Substitutions in a minibinder against an FeS cluster biogenesis protein

The target is an FeS cluster biogenesis domain-containing protein from Bombilactobacillus mellifer.

Target sequence, possibly a single domain: MTGQLFFRPEVAQRIQKAQKPGCVLVLDFEDGSGPFNQQALSCSFDVNFSLLVVPVQSVTTAYPLVVTSNLGPVYTKNNTKLYLDSTIVFQQPPHTRTIRMQNDSGMISGNIPLRVIKTAAKPD

Starting binder: GSELAREYREAYEEFERLVVEDAPDEEIEAVVEEAIRLLEELLEQIPPEDRKSRRYYYRRLMFMKMIRRIVRKRMRRKRRRRRRSGQ

Modelled complex:
Amino acid sequence: MTGQLFFRPEVAQRIQKAQKPGCVLVLDFEDGSGPFNQQALSCSFDVNFSLLVVPVQSVTTAYPLVVTSNLGPVYTKNNTKLYLDSTIVFQQPPHTRTIRMQNDSGMISGNIPLRVIKTAAKPD
Amino acid sequence: GSELAREYREAYEEFERLVVEDAPDEEIEAVVEEAIRLLEELLEQIPPEDRKSRRYYYRRLMFMKMIRRIVRKRMRRKRRRRRRSGQ
């Protein structure tokens, strides 16, 4: 438990299966900014994060912070720093496909998506 | 109306700058409190029939209140660390 992020085995395996040469892992704090923002309308008050596997050339200045994990470096937004006073643990509860995200202060999000992003998304 | 929205955006940008610069948590909390105040005033002034704007700023208000909770938890943890290490 030595990195800033820790992916429990079930989550780590899913990420590693999605990884390809030239791709990096992004932890996206969905604050309404960035190229991968989905902006879903919701009555939920949960913090919105996403895990993204993207080509390194798709990482923009929106993700200037690089943090450590048991899967290597992870790009993230600066505001993620507010959650990094203790290790953020990602786990998949039994009998679910959901990814839970928590630190020493408690649960951050009960369900975050893992998305694999193609470089071929059409720019406007 | 739009003056409060501009003030909120400026407070949020200041919050982001303070986080980037590793400012003391007390300074971050102060800007977060200002952002919350501005959002509460915005929600009082947005017409009830403008549901899209009200929903947007209500979500921002809840988001900023969550951020305040996190910053306050960080402040409490840092005070406990100081006491254990002899202040």

All structures and outcomes here are computed predictions, and none is a laboratory measurement.

(1) F63L replaces a phenylalanine in the binder's third helix that rests against target Phe29 and Asp31. The predicted verdict is an improved binder, which becomes the running best. Leu63 keeps these contacts and adds target Val47, while binder Tyr12 gains a hydrogen bond to Asp31. The smaller, more flexible side chain may fit this patch better.

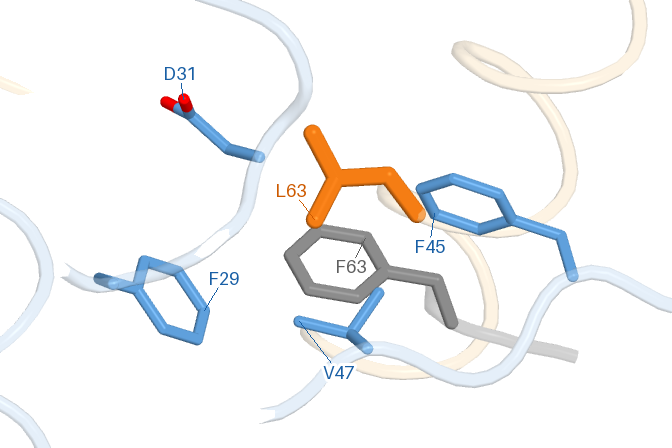
F63L beside target Phe29, Asp31, Phe45 and Val47, with the old side chain gray, the new one orange and target residues blue. These views use one predicted model apiece and draw its polar contacts as dashes; the text follows the consensus of the predictions, so the two can differ.

(2) V20A+I70V trims first-helix Val20, which touches target Asn78, and third-helix Ile70, which touches target Tyr83. The modelled complex seems much more tightly bound, and both substitutions are carried forward. Ala20 preserves the Asn78 contact and a backbone hydrogen bond to target Lys81, while Val70 reaches both Leu82 and Tyr83. The salt bridge to target Asp85 passes from binder Arg77 to Arg74. Less bulk may let the helices seat better, although neither substitution can be credited alone.

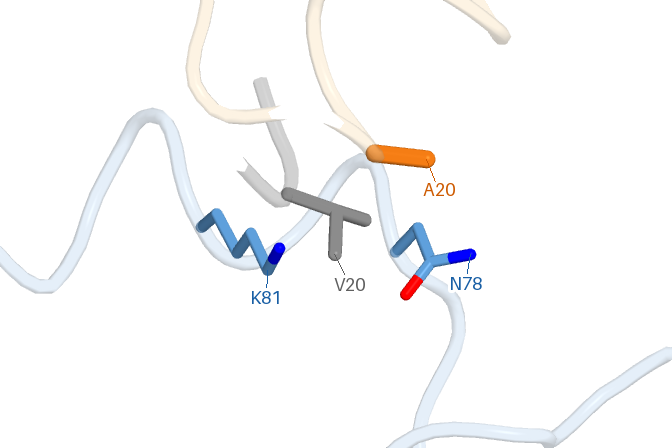
V20A beside target Asn78 and Lys81.

(3) V70L+R74T alters Val70, on target Leu82 and Tyr83, and third-helix Arg74. The arginine lies against Leu82, hydrogen-bonds to the target backbone at Lys81 and Leu82, and pairs with Asp85. The outcome is a strong predicted destabilization, so the variant is dropped. Leu70 retains its neighbors, but Thr74 makes no stable contact, probably because it lacks arginine's reach and charge.

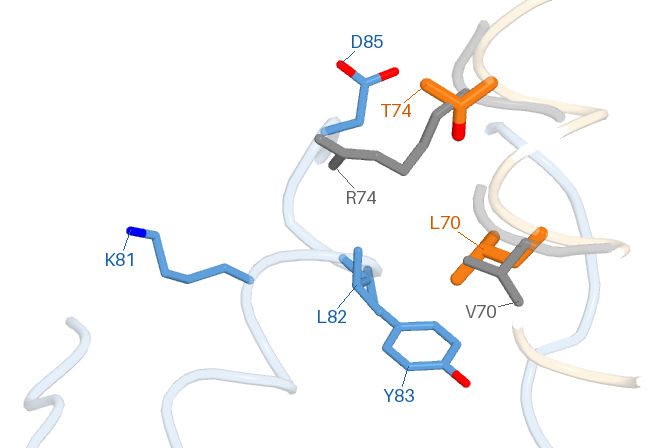
V70L+R74T beside target Lys81, Leu82, Tyr83 and Asp85.

(4) V19E+V70I changes first-helix Val19 and third-helix Val70, both in contact with target Leu82. The predicted verdict is a greatly impaired binder, and it is set aside. The pose shifts: Glu19 stays on Leu82, while Ile70 trades target Tyr83 for Asp85 and Ser105. A charge against hydrophobic Leu82 may be costly, as may the added bulk at 70.

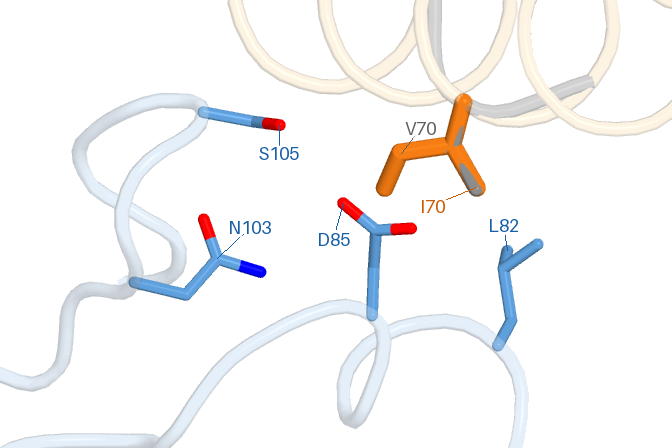
V70I beside target Leu82, Asp85, Asn103 and Ser105, with the earlier binder overlaid on the variant's pose.

(5) I67M replaces a third-helix isoleucine that only grazes target Phe29 and Leu82. The modelled complex seems about as tightly bound, and the running best stands. The longer methionine settles against target Phe29 and Tyr83, but this added packing brings no evident benefit.

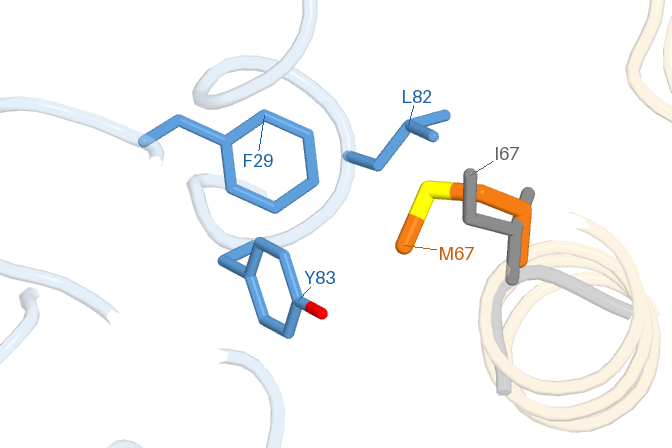
I67M beside target Phe29, Leu82 and Tyr83.

(6) R74Y+R77I removes Arg74, the partner of target Lys81, Leu82 and Asp85, and Arg77, which hydrogen-bonds to target Ser105 from the next helical turn. The pair is predicted to destabilize the complex greatly and is not kept. Tyr74 touches Asp85 and Ser105 and hydrogen-bonds to target Asn103, while Ile77 makes only glancing contact. Binder Arg81 now pairs with Asp85, apparently without making up for Arg74.

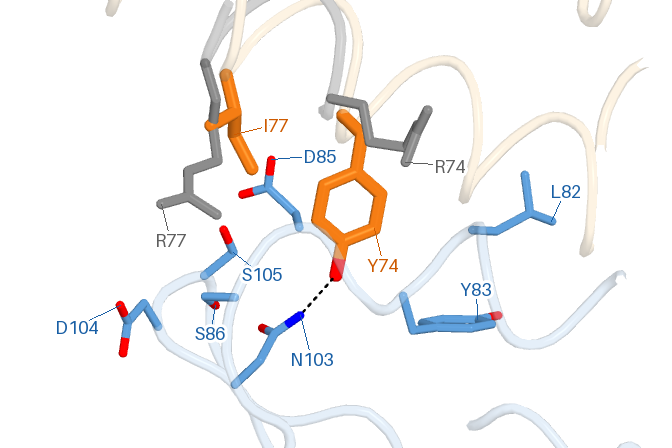
R74Y+R77I beside target Leu82, Tyr83, Asp85, Asn103 and Ser105.

(7) E16P+R77A replaces first-helix Glu16, which sits near the like charge of target Asp31, and Arg77, bonded to target Ser105. The prediction is a much poorer binder, which is discarded. Pro16 touches target Asn79, Ala77 has no lasting contact, and binder Arg60 loses its hydrogen bond to the Asp31 backbone. Proline lacks the backbone NH that a helix needs, so distortion may outweigh any relief from repulsion.

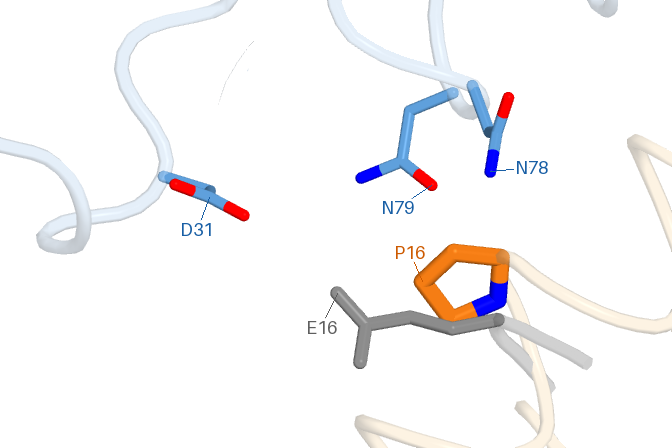
E16P beside target Asp31, Asn78 and Asn79.

(8) L63Y replaces the leucine that, in the running best, lies against target Val47. The modelled complex seems more loosely bound, so leucine stays. Tyr63 contacts target Phe29 and Asp31 instead, and the salt bridge from binder Arg74 to Asp85 disappears. As with the original phenylalanine, an aromatic ring may be too bulky here.

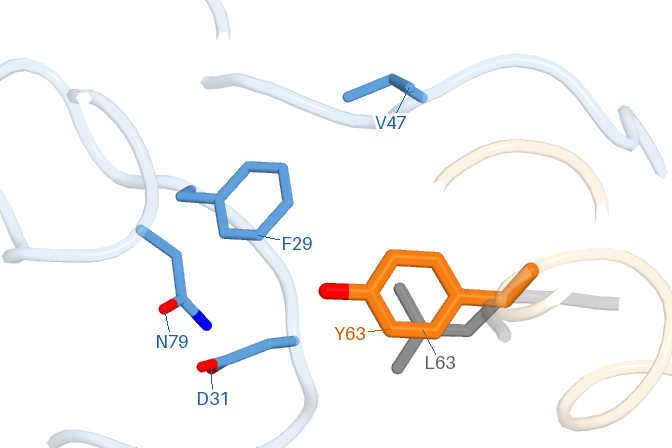
L63Y beside target Phe29, Asp31, Val47 and Asn79.

(9) Y12R+R74S changes first-helix Tyr12, hydrogen-bonded to target Asp31 and Asn79, along with Arg74 at target Leu82 and Asp85. The computed outcome is a far less stable complex, and the variant is dropped. Arg12 forms a salt bridge with Asp31 but gives up Asn79, and Ser74 holds no steady contact. The new charge pair seemingly cannot offset these losses.

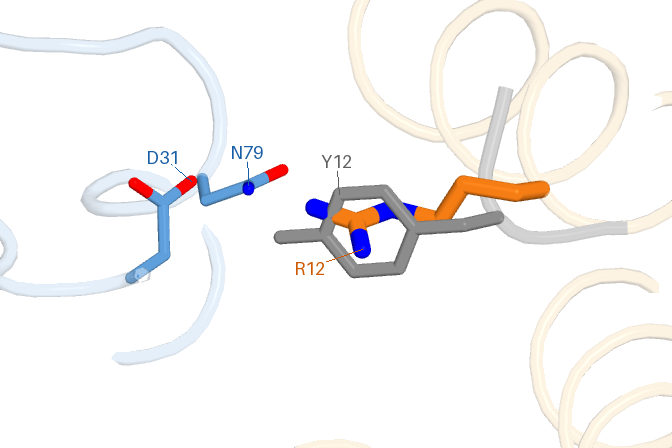
Y12R beside target Asp31 and Asn79.

(10) K73L+R74F replaces third-helix Lys73, which touches target Ser105, and its neighbor Arg74, paired with target Asp85. The predicted verdict is a severely impaired binder, which is not retained. No reliable pose emerges, so new contacts cannot be assigned. Removing positive charge beside Asp85 is a plausible cause.

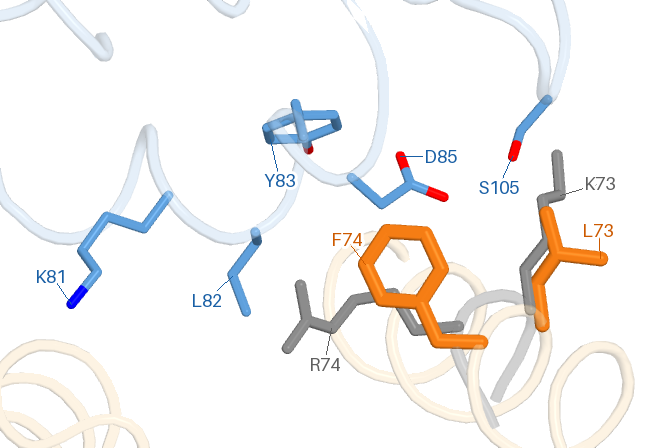
K73L+R74F beside target Lys81, Leu82, Tyr83, Asp85 and Ser105.

(11) R60K+R74M alters third-helix Arg60, bonded to the backbone of target Asp31, and Arg74 at target Lys81, Leu82 and Asp85. The modelled complex seems far more loosely bound, and the running best stands. Lys60 preserves the backbone bond, whereas Met74 keeps only the Leu82 contact. This suggests that arginine's charged tip matters as well as its aliphatic stem.

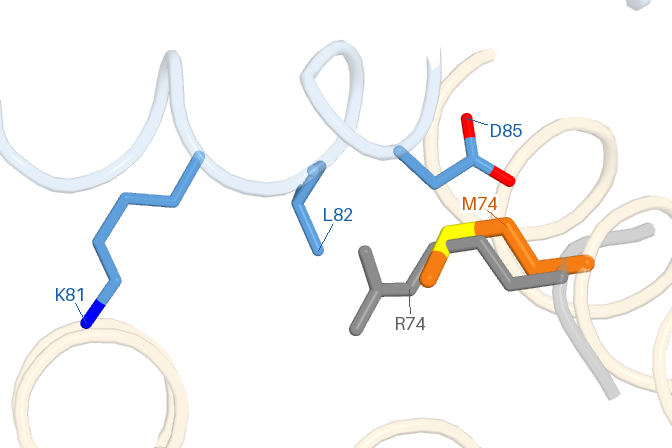
R74M beside target Lys81, Leu82 and Asp85.

(12) L63I exchanges the leucine on target Val47 for its isomer. The substitution is predicted to destabilize the complex and is not kept. Ile63 touches target Asp31 instead, and binder Arg60 loses its bond to the Asp31 backbone. Branching close to the main chain may suit this site poorly, implying that shape matters along with size.

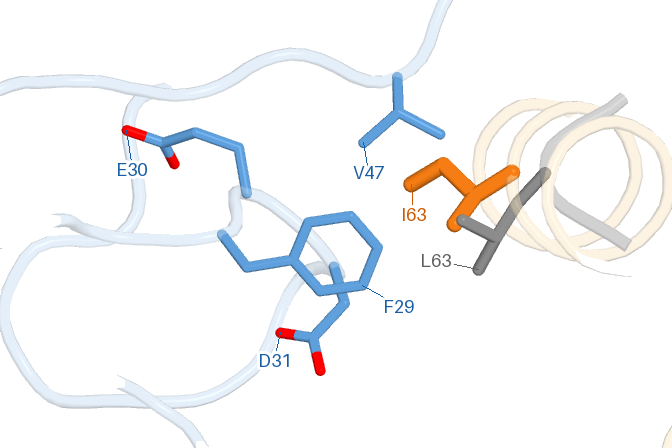
L63I beside target Phe29, Glu30, Asp31 and Val47.

(13) E16S+R59I replaces Glu16, near target Asp31, and third-helix Arg59, which just brushes target Ala40. The predicted verdict is a roughly equivalent binder, leaving the running best unchanged. Ser16 hydrogen-bonds to target Asn79, Ile59 meets Gln39, and binder Tyr58 and Met62 reach Phe45, while Arg60 loses its backbone bond. Gains and losses may cancel. Glutamate appears dispensable at 16, which supports a proline-specific problem in variant 7.

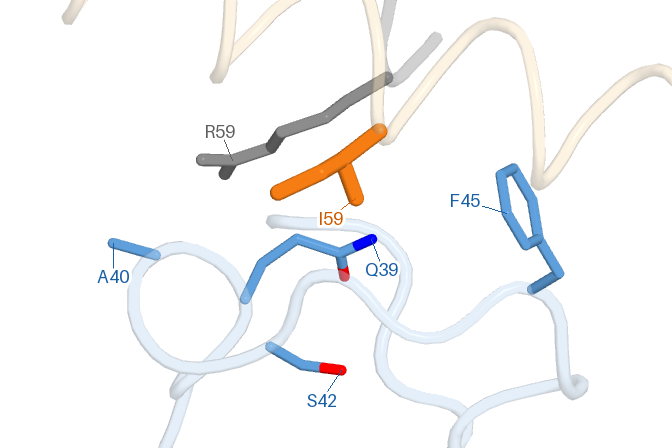
R59I beside target Gln39, Ala40, Ser42 and Phe45.

(14) F15I+R77A changes first-helix Phe15, against target Asn79 and Leu82, and Arg77, bonded to target Ser105. The modelled complex seems more tightly bound, and this variant becomes the running best. Ile15 only skims Asn79, Ala77 makes no stable contact, and binder Arg60 loses its backbone bond. However, binder Leu63 gains target Phe29 and Val71 gains Leu82. Removing bulk may let the third helix settle, though the substitutions' separate effects are unknown.

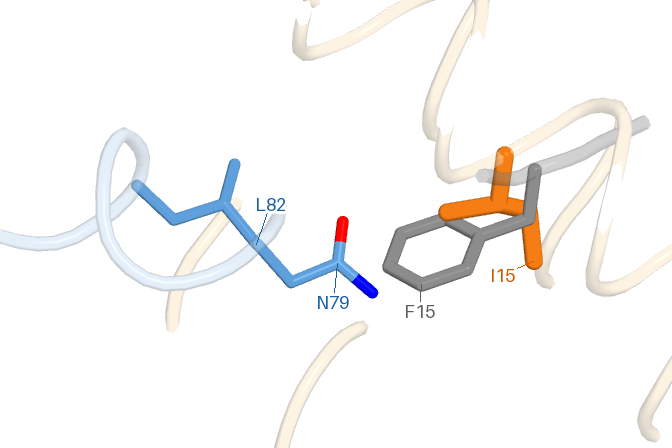
F15I beside target Asn79 and Leu82.

(15) R60E+R74L reverses the charge of Arg60, now only lightly touching target Asp31 and Gly32, and replaces Arg74 at target Leu82 and Asp85. The predicted outcome is a large destabilization, so both are discarded. The pose is too uncertain to interpret. Repulsion from Asp31 and loss of the Asp85 salt bridge could each contribute.

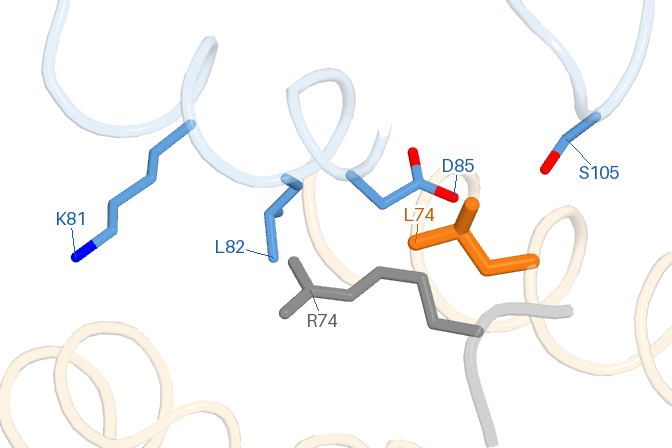
R74L beside target Lys81, Leu82, Asp85 and Ser105.

(16) M66L+R74Y alters third-helix Met66, which spans target Phe29 and Val47, and Arg74 at target Leu82 and Asp85. The prediction is a greatly impaired binder, which is set aside. Leu66 retains only Val47. Tyr74 touches Leu82 and Asp85 and again hydrogen-bonds to target Asn103, but cannot form a salt bridge. Lost packing and lost charge may both count.

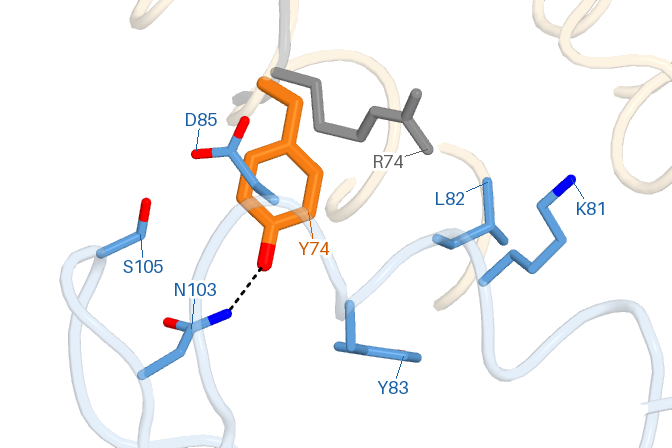
R74Y beside target Lys81, Leu82, Tyr83, Asp85, Asn103 and Ser105.

(17) R55T+V70T replaces third-helix Arg55, which has no persistent target contact, and Val70, on target Leu82 and Tyr83. The modelled complex seems about as tightly bound, so the running best stands. Thr55 grazes target Phe45, while Thr70 keeps valine's contacts and hydrogen-bonds to Tyr83. Threonine's valine-like shape and satisfied hydroxyl probably explain the tolerance.

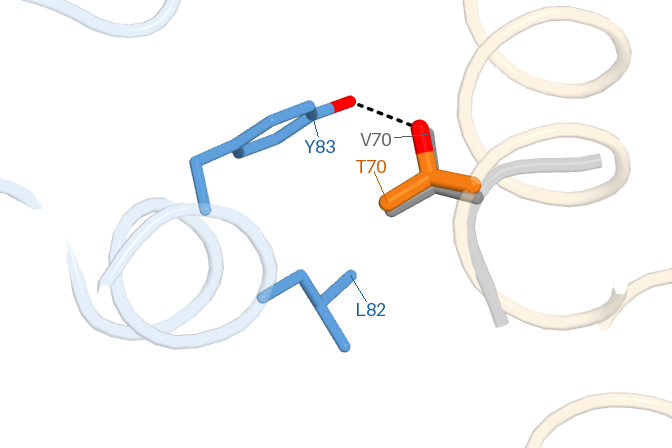
V70T beside target Leu82 and Tyr83.

The overall best is variant 14, carrying F15I+V20A+F63L+I70V+R77A. It has a confidently modelled interface and is predicted to bind far better than the starting design.

Final binder: GSELAREYREAYEEIERLVAEDAPDEEIEAVVEEAIRLLEELLEQIPPEDRKSRRYYYRRLMLMKMIRRVVRKRMRAKRRRRRRSGQ

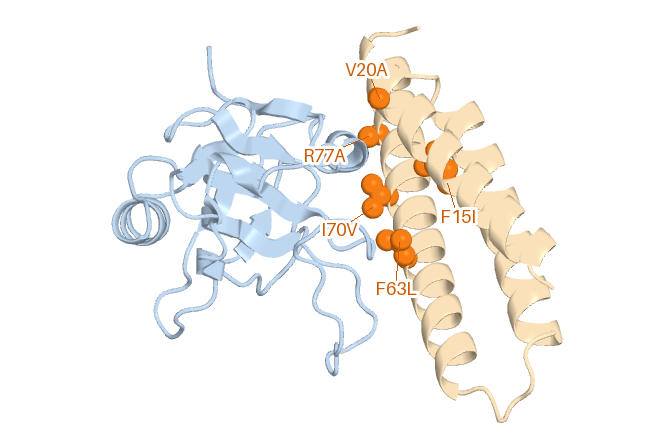
The final complex, with the target pale blue, the binder pale orange and side chains that differ from the start as orange spheres.

The predictions favor a binder that covers target Phe29, Val47, Leu82 and Tyr83 with modestly sized hydrophobic side chains. Leucine is preferred at binder position 63 over phenylalanine, tyrosine or isoleucine. Valine or threonine fits at 70, isoleucine or methionine serves at 67, and Val19, Met66 and Val71 complete the surface. The smaller Ile15, Ala20 and Ala77 are compatible with better predicted binding, although each arrived in a pair.

Among polar contacts, the predictions favor keeping binder Arg74, which lies along target Leu82 and pairs with Asp85. Every variant lacking it fares far worse, though each also carries another substitution. The best design also retains Tyr12 bonded to target Asp31 and Asn79, Asp22 paired with Lys81, and Lys73 bonded to the Ser105 backbone. The predictions argue against uncharged residues at 74 and, more tentatively, against proline at 16, glutamate at 19 or 60, and anything larger than valine at 70.